The target was a bacterial phosphoesterase.

Target sequence: MLVGVISDTHDNIFNTEKAIKVAQQKGCEILFHCGDLISPFMIPLLASFQKEVHLIVGNNQGDIALMYEHLKKYPWVKFHGEQAFLEIKGVNVAMVHYPKLAYVLAKSHEFDYVFCGHTHKFEVKEIGKALVVNPGEVLGKEGVPTMVVLDLTSKTWEKLDLL

Starting binder sequence: QHHFARFYSQDEWLEHLRWLVEQFKKMEKRGMTPEQKRQFRQVLRYYLRAFRHIPGRHRGALRLLERLLRRFR

The predicted pose of the binder on its target:
């Protein structure tokens, strides 16, 4: 099962649209957004993935009430608040915005994957059995915008530049 | 009252917005779909509302935003 992992879009409509199209083109069945979406108006854009989306907050969050109004229209976009703990076809996935929390969760030995963001820096790290993935930023302000496509079964992954 | 995250200062939000506007200008030169224009206008209006509620060390930036929104009517 291929999945897309993105984070820190910070209202960059164009790079976010590119990330979604790349995830669709690669055949991703799930898109994970690890926080800092910001504007509620980005929810319809995430929904254009047209398959399951998992979203958490980061340290920069817009109007939550208006976000929920948009979420009502797109039930395949699942908002989890500050973290998510998921089981996907027997694979245990955690989502948190902050890498320090991701490392703690990885060291618990409860998860196969921990997805994070916040630093705007791409990083993939094995900690115990867990693969900790920070996809870098979709924003592209601090460097090349990136995302990750990964196979949940094999733990093979690919970093993709969104230029 | 919590339109922006608690960890960005007003100066940081202004710099972020200026950077987004420059990306928009680059895309405008390359051509934008009507949907992309509509989405960007919504985001700009959201930021403008947020900055209007913050006491105004950044009035030059607010005037810039208002001018840009008039371009995209």
């Amino acid at each position: 099962m291929l999945v897309g992992v993105i984070s820190d879009t910070h209202d960059n409509i164009f790079n976010t649209e590119k990330a979604i199209k790349v995830a669709q083109q690669k055949g991703c069945e799930i898109l994970f957004h690890c926080g800092d979406l910001i504007s509620p108006f980005m929810i319809p854009l995430l929904a254009s993935f047209q398959k399951e989306v998992h979203l958490i907050v980061g340290n920069n969050q817009g109007d939550i009430a208006l976000m929920y109004e948009h979420l009502k229209k797109y039930p395949w976009v699942k908002f989890h608040g500050e973290q998510a703990f998921l089981e996907i076809k027997g694979v245990n996935v955690a989502m948190v915005h902050y890498p320090k929390l991701a490392y703690v969760l990885a060291k618990s030995h409860e998860f196969d994957y921990v997805f994070c963001g916040h630093t705007h820096k791409f990083e993939v790290k094995e900690i115990g059995k867990a693969l900790v993935v920070n996809p870098g930023e979709v924003l592209g302000k601090e460097g090349v915008p990136t995302m990750v496509v990964l196979d949940l079964t094999s733990k093979t992954w690919e970093k993709l530049d969104l230029l | 009252q919590h339109h922006f995250a608690r960890f960005y200062s007003q100066d940081e939000w202004l710099e972020h917005l200026r950077w987004l506007v420059e990306q928009f200008k680059k895309m405008e030169k390359r051509g934008m779909t009507p949907e992309q224009k509509r989405q960007f206008r919504q985001v700009l209006r959201y930021y403008l509302r947020a900055f209007r509620h913050i006491p105004g060390r950044h009035r030059g930036a607010l005037r810039l935003l208002e001018r840009l929104l008039r371009r995209f009517r």

Every structure and every effect on binding described here was computed rather than measured.

## Trial 1: positions 15, 20 and 36

With p.Glu15Asp + p.Leu20Val + p.Gln36His in place, the target was predicted to be engaged less well than by the reference, the best design so far (here, the starting binder). Binder Leu20 had rested against target Asp11 and Asn12, Gln36 had touched target Phe14 and hydrogen-bonded to Glu17, and Glu15 had grazed target Lys141. The variant could not be placed reliably, and no single edit could be blamed.

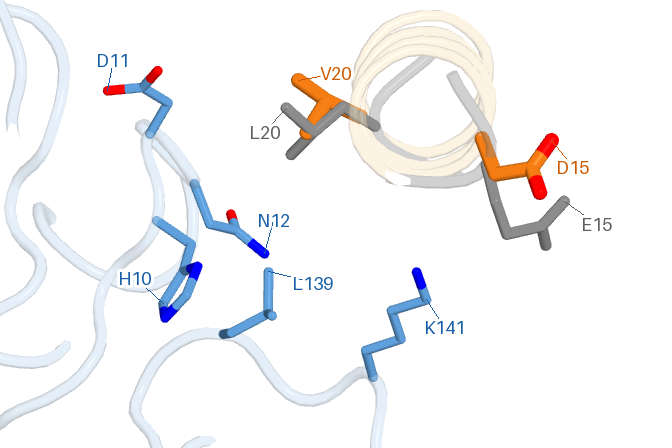
p.Leu20Val and p.Glu15Asp near target Asp11, Asn12 and Lys141, with old side chains gray, new ones orange and target residues blue. In every panel, a dashed line is a polar contact in that particular model; the text goes by what most predictions agree on, which may be fewer bonds.

## Trial 2: positions 7, 20, 42 and 46

The predicted effect of p.Phe7Met + p.Leu20Met + p.Gln42Glu + p.Tyr46Leu on affinity was strongly detrimental, and no dependable binding mode emerged. Binder Tyr46 had lain against target Ser39, Pro40, Phe41 and Asp63, hydrogen-bonding to the Asp63 backbone. Leucine lacks both the ring and the hydroxyl, a plausible cost, although the other edits also altered contacting residues.

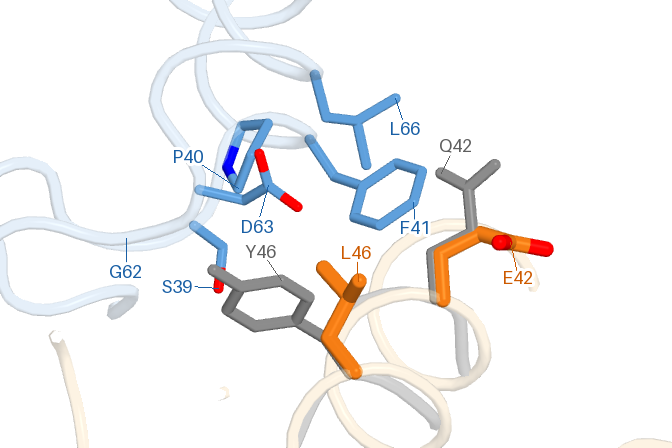
p.Tyr46Leu and p.Gln42Glu, laid onto the earlier pose, beside target Ser39, Pro40, Phe41 and Asp63.

## Trial 3: position 47

It seemed that p.Tyr47Lys was inconsequential for predicted binding. The binder's hydrogen bond and packing with target Asp11 gave way to a salt bridge, while contacts with target Ile13 and Ile38 were lost elsewhere. Either polar partner apparently suited this aspartate. The reference kept tyrosine.

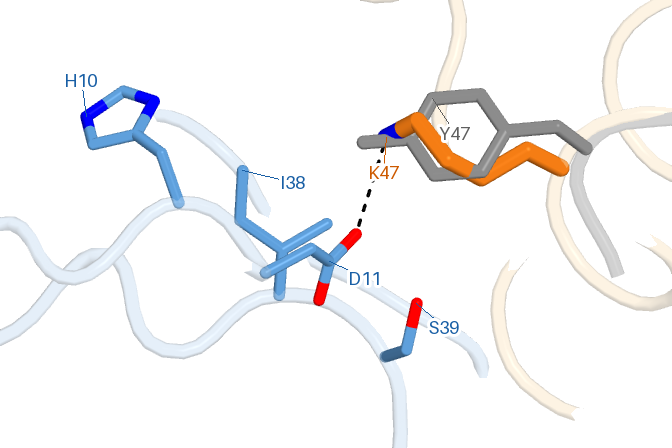
p.Tyr47Lys beside target His10 and Asp11.

## Trial 4: position 5

With p.Ala5Thr in place, the modelled binder engaged the target as well as the reference did. In the binder's N-terminal loop, alanine had touched target Asn60; threonine instead met Gln61 and formed a backbone-to-backbone hydrogen bond with it. This looked like an even exchange and was not kept.

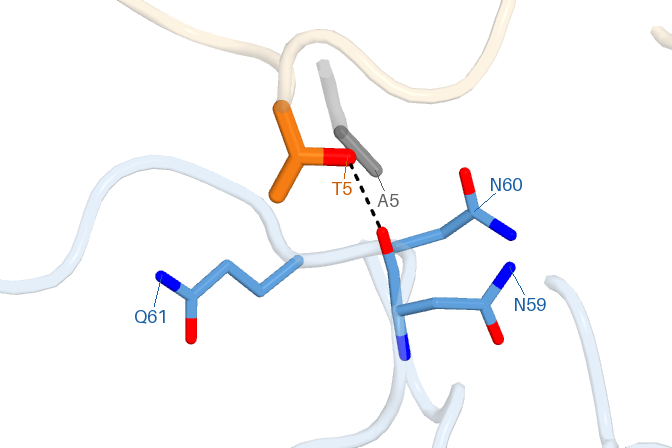
p.Ala5Thr near target Asn59, Asn60 and Gln61.

## Trial 5: positions 5, 8, 16 and 46

The expected effect of p.Ala5Val + p.Tyr8Lys + p.His16Tyr + p.Tyr46Lys on affinity was severely detrimental, leaving the binder's placement uncertain. Binder Tyr8 and His16 had both hydrogen-bonded to target His10, the latter through the target's backbone. Both were replaced along with Tyr46, so several polar anchors may have gone at once.

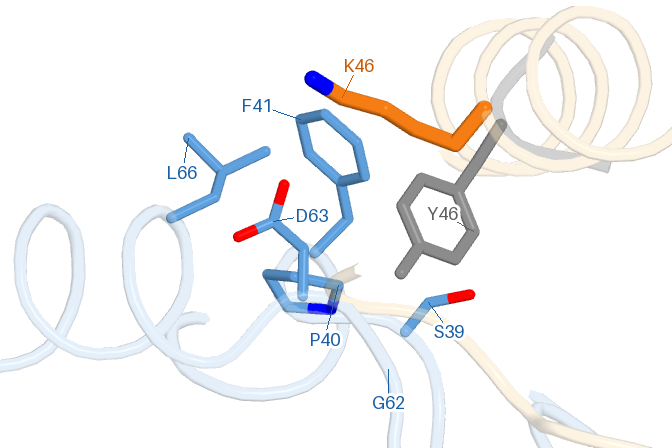
p.Tyr46Lys, laid onto the earlier pose, near target Pro40, Phe41 and Asp63.

## Trial 6: positions 1, 19 and 39

It seemed that p.Gln1Gly + p.Trp19Phe + p.Gln39Met favored predicted binding, and this variant became the reference. In the binder's first helix, the smaller Phe19 ring still covered target Leu139, Gly140 and Lys141, and nearby Glu15 gained a salt bridge to Lys141. In the second helix, Met39 kept glutamine's contact with target Ile13 and added Leu45, a sensible nonpolar match. Position 1 made no lasting contact either way. Credit could not be divided among the edits.

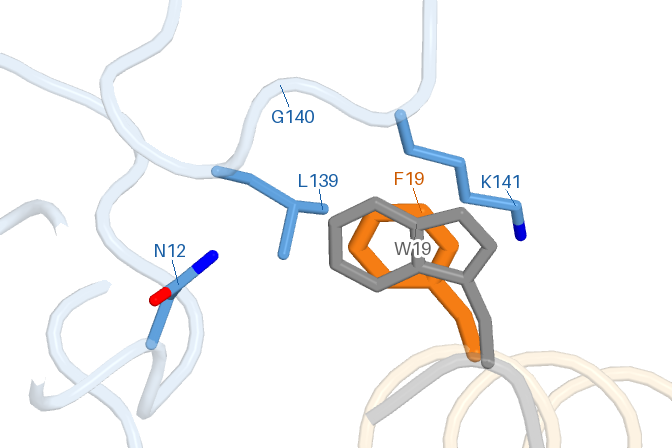
p.Trp19Phe against target Leu139, Gly140 and Lys141.

## Trial 7: position 42

With p.Gln42Phe in place, predicted engagement was weaker than with the reference. Both side chains lay against target Phe41, and the binder even gained contacts elsewhere, so the contacts did not explain the decline. Pairing two aromatic rings was no guarantee of improvement, and glutamine stayed.

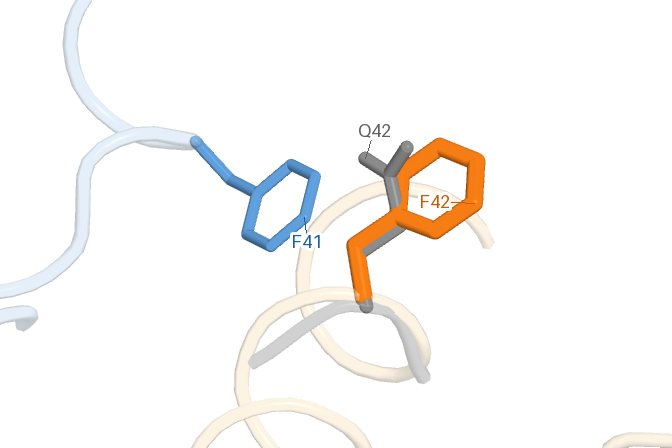
p.Gln42Phe next to target Phe41.

## Trial 8: position 3

No effect on affinity was expected from p.His3Pro. Binder His3 had no persistent partner, and proline only brushed target Gln61. Restricting the backbone this far out on the loop apparently offered little, and the edit was dropped.

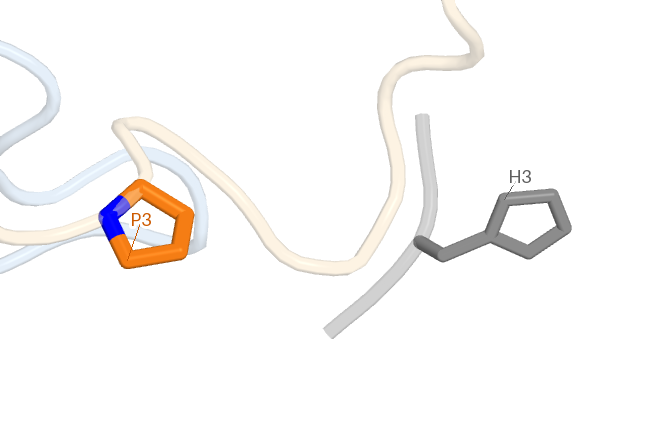
p.His3Pro, with the old binder laid onto the new pose and no target residue close enough to draw.

## Trial 9: positions 15, 20 and 47

It seemed that p.Glu15Asp + p.Leu20Ser + p.Tyr47Ile was highly unfavorable to predicted binding, with no trustworthy model of the complex. Binder Leu20 and Tyr47 had both contacted target Asp11. Serine offers little packing surface, and isoleucine, unlike tyrosine or lysine, cannot hydrogen-bond through its side chain. Losing both partners of Asp11 was a plausible cause, though the binder residue paired with target Lys141 changed too.

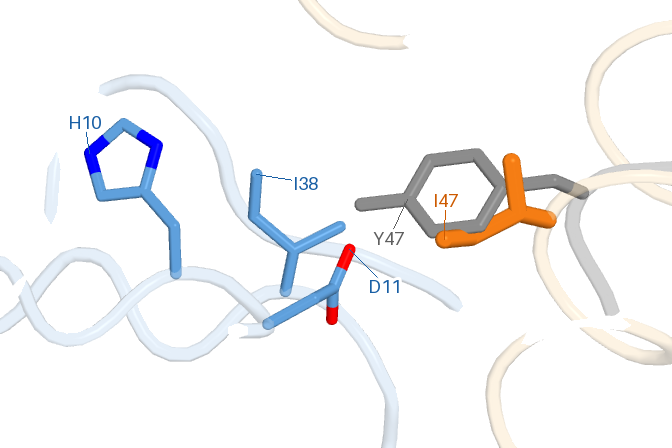
p.Tyr47Ile near target His10, Asp11 and Ile38.

## Trial 10: position 8

With p.Tyr8Ser in place, the target was predicted to be held about as well as by the reference. Binder Tyr8 had leaned on target Ile38 and Asn60, whereas serine made no lasting contact. The ring therefore appeared dispensable, though the reference retained it.

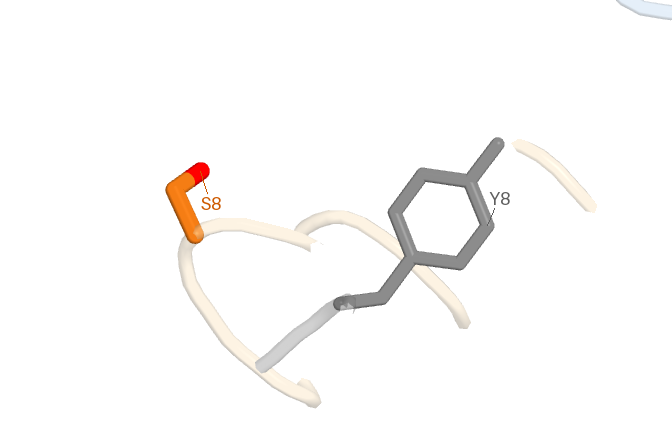
p.Tyr8Ser, with the old binder laid onto the new pose and no target residue within drawing range.

## Trial 11: positions 6, 8, 19 and 49

The computed effect of p.Arg6Asn + p.Tyr8Phe + p.Phe19Lys + p.Arg49Gln on affinity was detrimental. Binder Lys19 lost the ring's contact with target Gly140 and brought a positive charge close to Lys141. The binder shifted, and its His16 lost the hydrogen bond to target His10. Repulsion was a likely contributor, since Phe8 preserved tyrosine's packing and positions 6 and 49 had made little or no contact, but it was not tested alone.

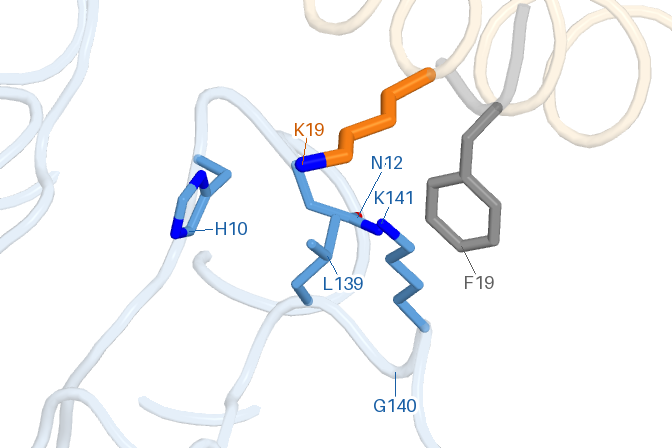
p.Phe19Lys near target Leu139, Gly140 and Lys141.

## Trial 12: position 24

It seemed that p.Phe24Ser was favorable to predicted binding, and it was carried forward. In the first helix, phenylalanine had touched target Ile13; serine instead met Phe14, as did binder Gln23 and Phe40. Removing a bulky ring may have let its neighbors close around the target's own.

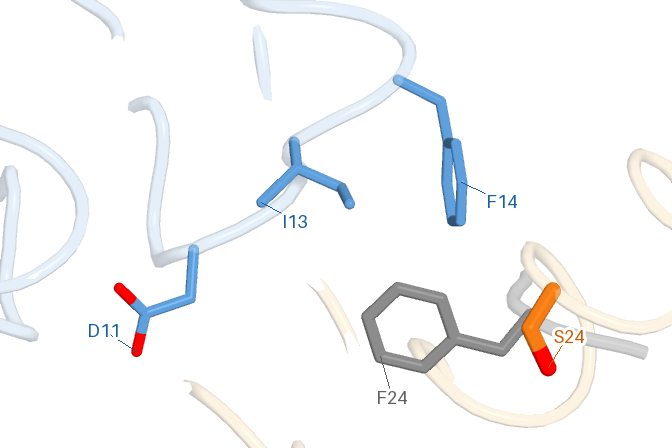
p.Phe24Ser beside target Ile13 and Phe14.

## Trial 13: positions 2, 6, 7 and 15

With p.His2Arg + p.Arg6Val + p.Phe7Gly + p.Glu15Asp in place, modelled engagement surpassed the reference, and all four edits were kept. Binder Val6 and Gly7 only skimmed the target loop around Asn60, and Arg2 had no stable partner. However, binder Tyr8 gained packing on target His10 and a backbone hydrogen bond to Asn60, perhaps because its loop could settle differently. Asp15 preserved the salt bridge to target Lys141, suggesting that it alone had not caused the losses in trials 1 and 9.

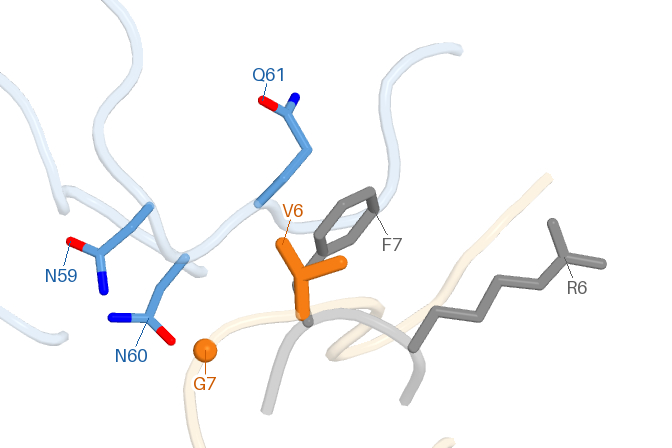
p.Phe7Gly and p.Arg6Val near target Asn59, Asn60 and Gln61, with the old binder laid onto the new pose.

## Trial 14: position 5

The predicted effect of p.Ala5Leu on affinity was beneficial, giving a new reference. Leucine only grazed target Ile38 and Gln61, and alanine's backbone hydrogen bond to Gln61 disappeared. Elsewhere, binder Arg2 formed a salt bridge with target Asp63, Trp13 reached target Asn60, and Gln36 reached target Phe14. The benefit may thus have been indirect, through repositioning of the loop.

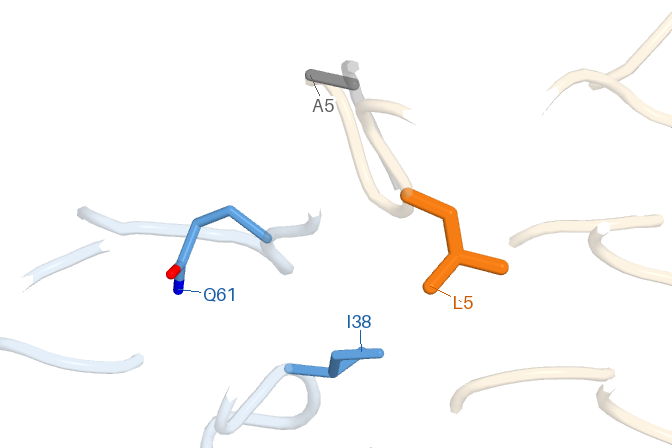
p.Ala5Leu near target Ile38 and Gln61, with the old binder laid onto the new pose.

## Trial 15: position 39

It seemed that p.Met39Arg made no real difference to predicted binding. Arginine still lay against target Ile13 and Leu45, presumably using its long aliphatic stem much as methionine used its side chain. Methionine remained.

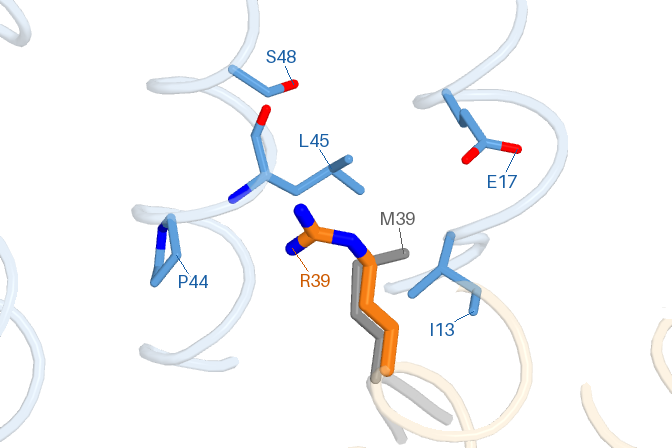
p.Met39Arg near target Ile13, Glu17 and Leu45.

## Trial 16: position 23

With p.Gln23Tyr in place, computed engagement matched the reference. Tyrosine kept the contact with target Phe14, added Asn12 and hydrogen-bonded to Asn15, but binder Arg2 lost its salt bridge. A larger local footprint brought no net gain, and the edit was not adopted.

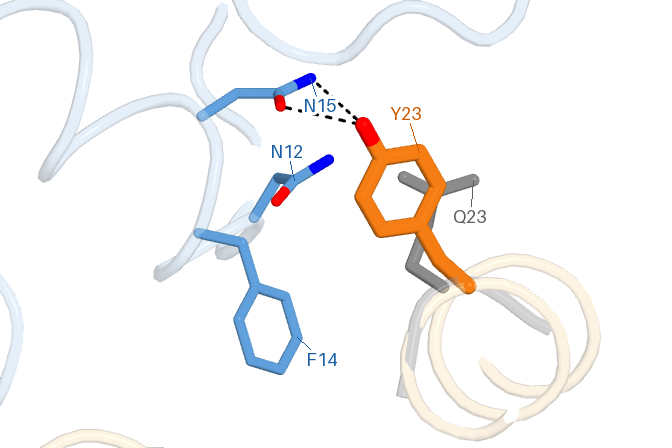
p.Gln23Tyr against target Asn12, Phe14 and Asn15.

## Trial 17: position 40

No appreciable effect on affinity was expected from p.Phe40Ala. Binder Phe40 had rested on target Ile13 and Phe14, which alanine scarcely reached, and binder Leu20, Gln23 and Ser24 also lost packing. The contacts did not explain this tolerance. Phenylalanine was retained.

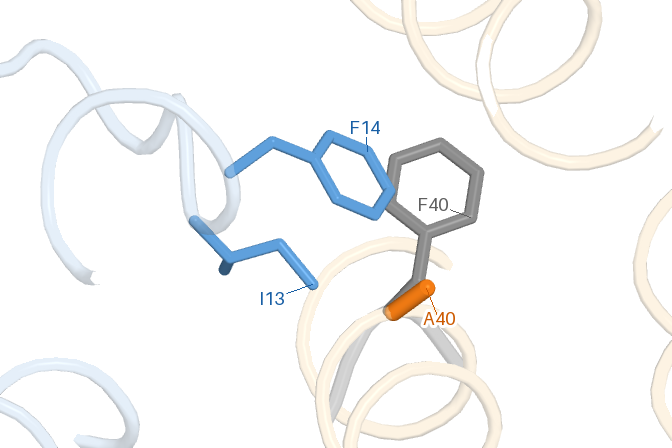
p.Phe40Ala beside target Ile13 and Phe14.

## Trial 18: position 2

It seemed that p.Arg2Lys was neutral for predicted binding. Lysine did not maintain arginine's salt bridge to target Asp63, suggesting that this pair contributed little and was unlikely to explain the gain in trial 14. Arginine stayed.

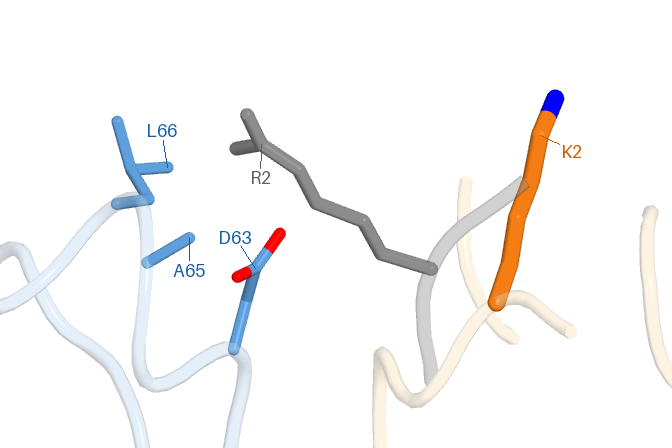
p.Arg2Lys near target Asp63, Ala65 and Leu66.

## What the predictions favor

The best design was the reference from trial 14, combining the edits of trials 6, 12, 13 and 14. Its interface was modelled with confidence, and it was predicted to bind far better than the starting binder.

Final binder sequence: GRHFLVGYSQDEWLDHLRFLVEQSKKMEKRGMTPEQKRMFRQVLRYYLRAFRHIPGRHRGALRLLERLLRRFR

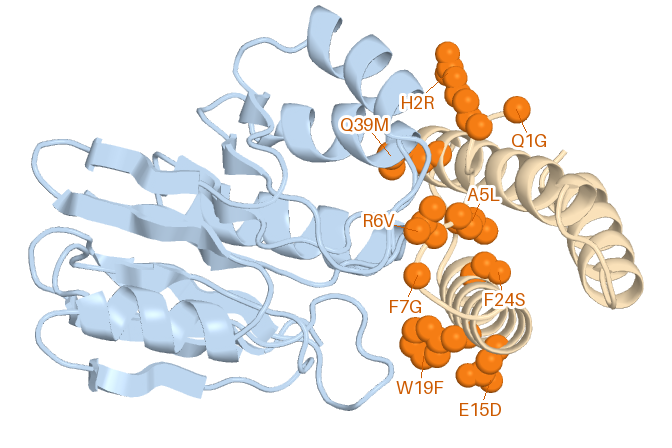
The final complex, with the target pale blue, the binder pale orange and side chains differing from the start shown as orange spheres.

The predictions favored keeping the binder's core contacts: Tyr46 across target Ser39 to Phe41 and Asp63, His16 hydrogen-bonded to target His10, and Leu20 against target Asp11 and Asn12. Every variant replacing one of these fared worse, although always with other edits present. Target Asp11 also suited a hydrogen-bond donor, tyrosine or lysine, at binder position 47.

Around target Leu139 to Lys141, the models favored an aromatic ring at binder position 19 and an acid at 15. Target Ile13 and Leu45 accepted a long side chain at binder position 39, while target Phe14 was better served by small serine than phenylalanine at 24. The binder's loop tolerated several changes but benefited from leucine at 5.

The predictions argued against phenylalanine at binder position 42 and, less directly, against a positive charge beside target Lys141 or removing both partners of target Asp11 together.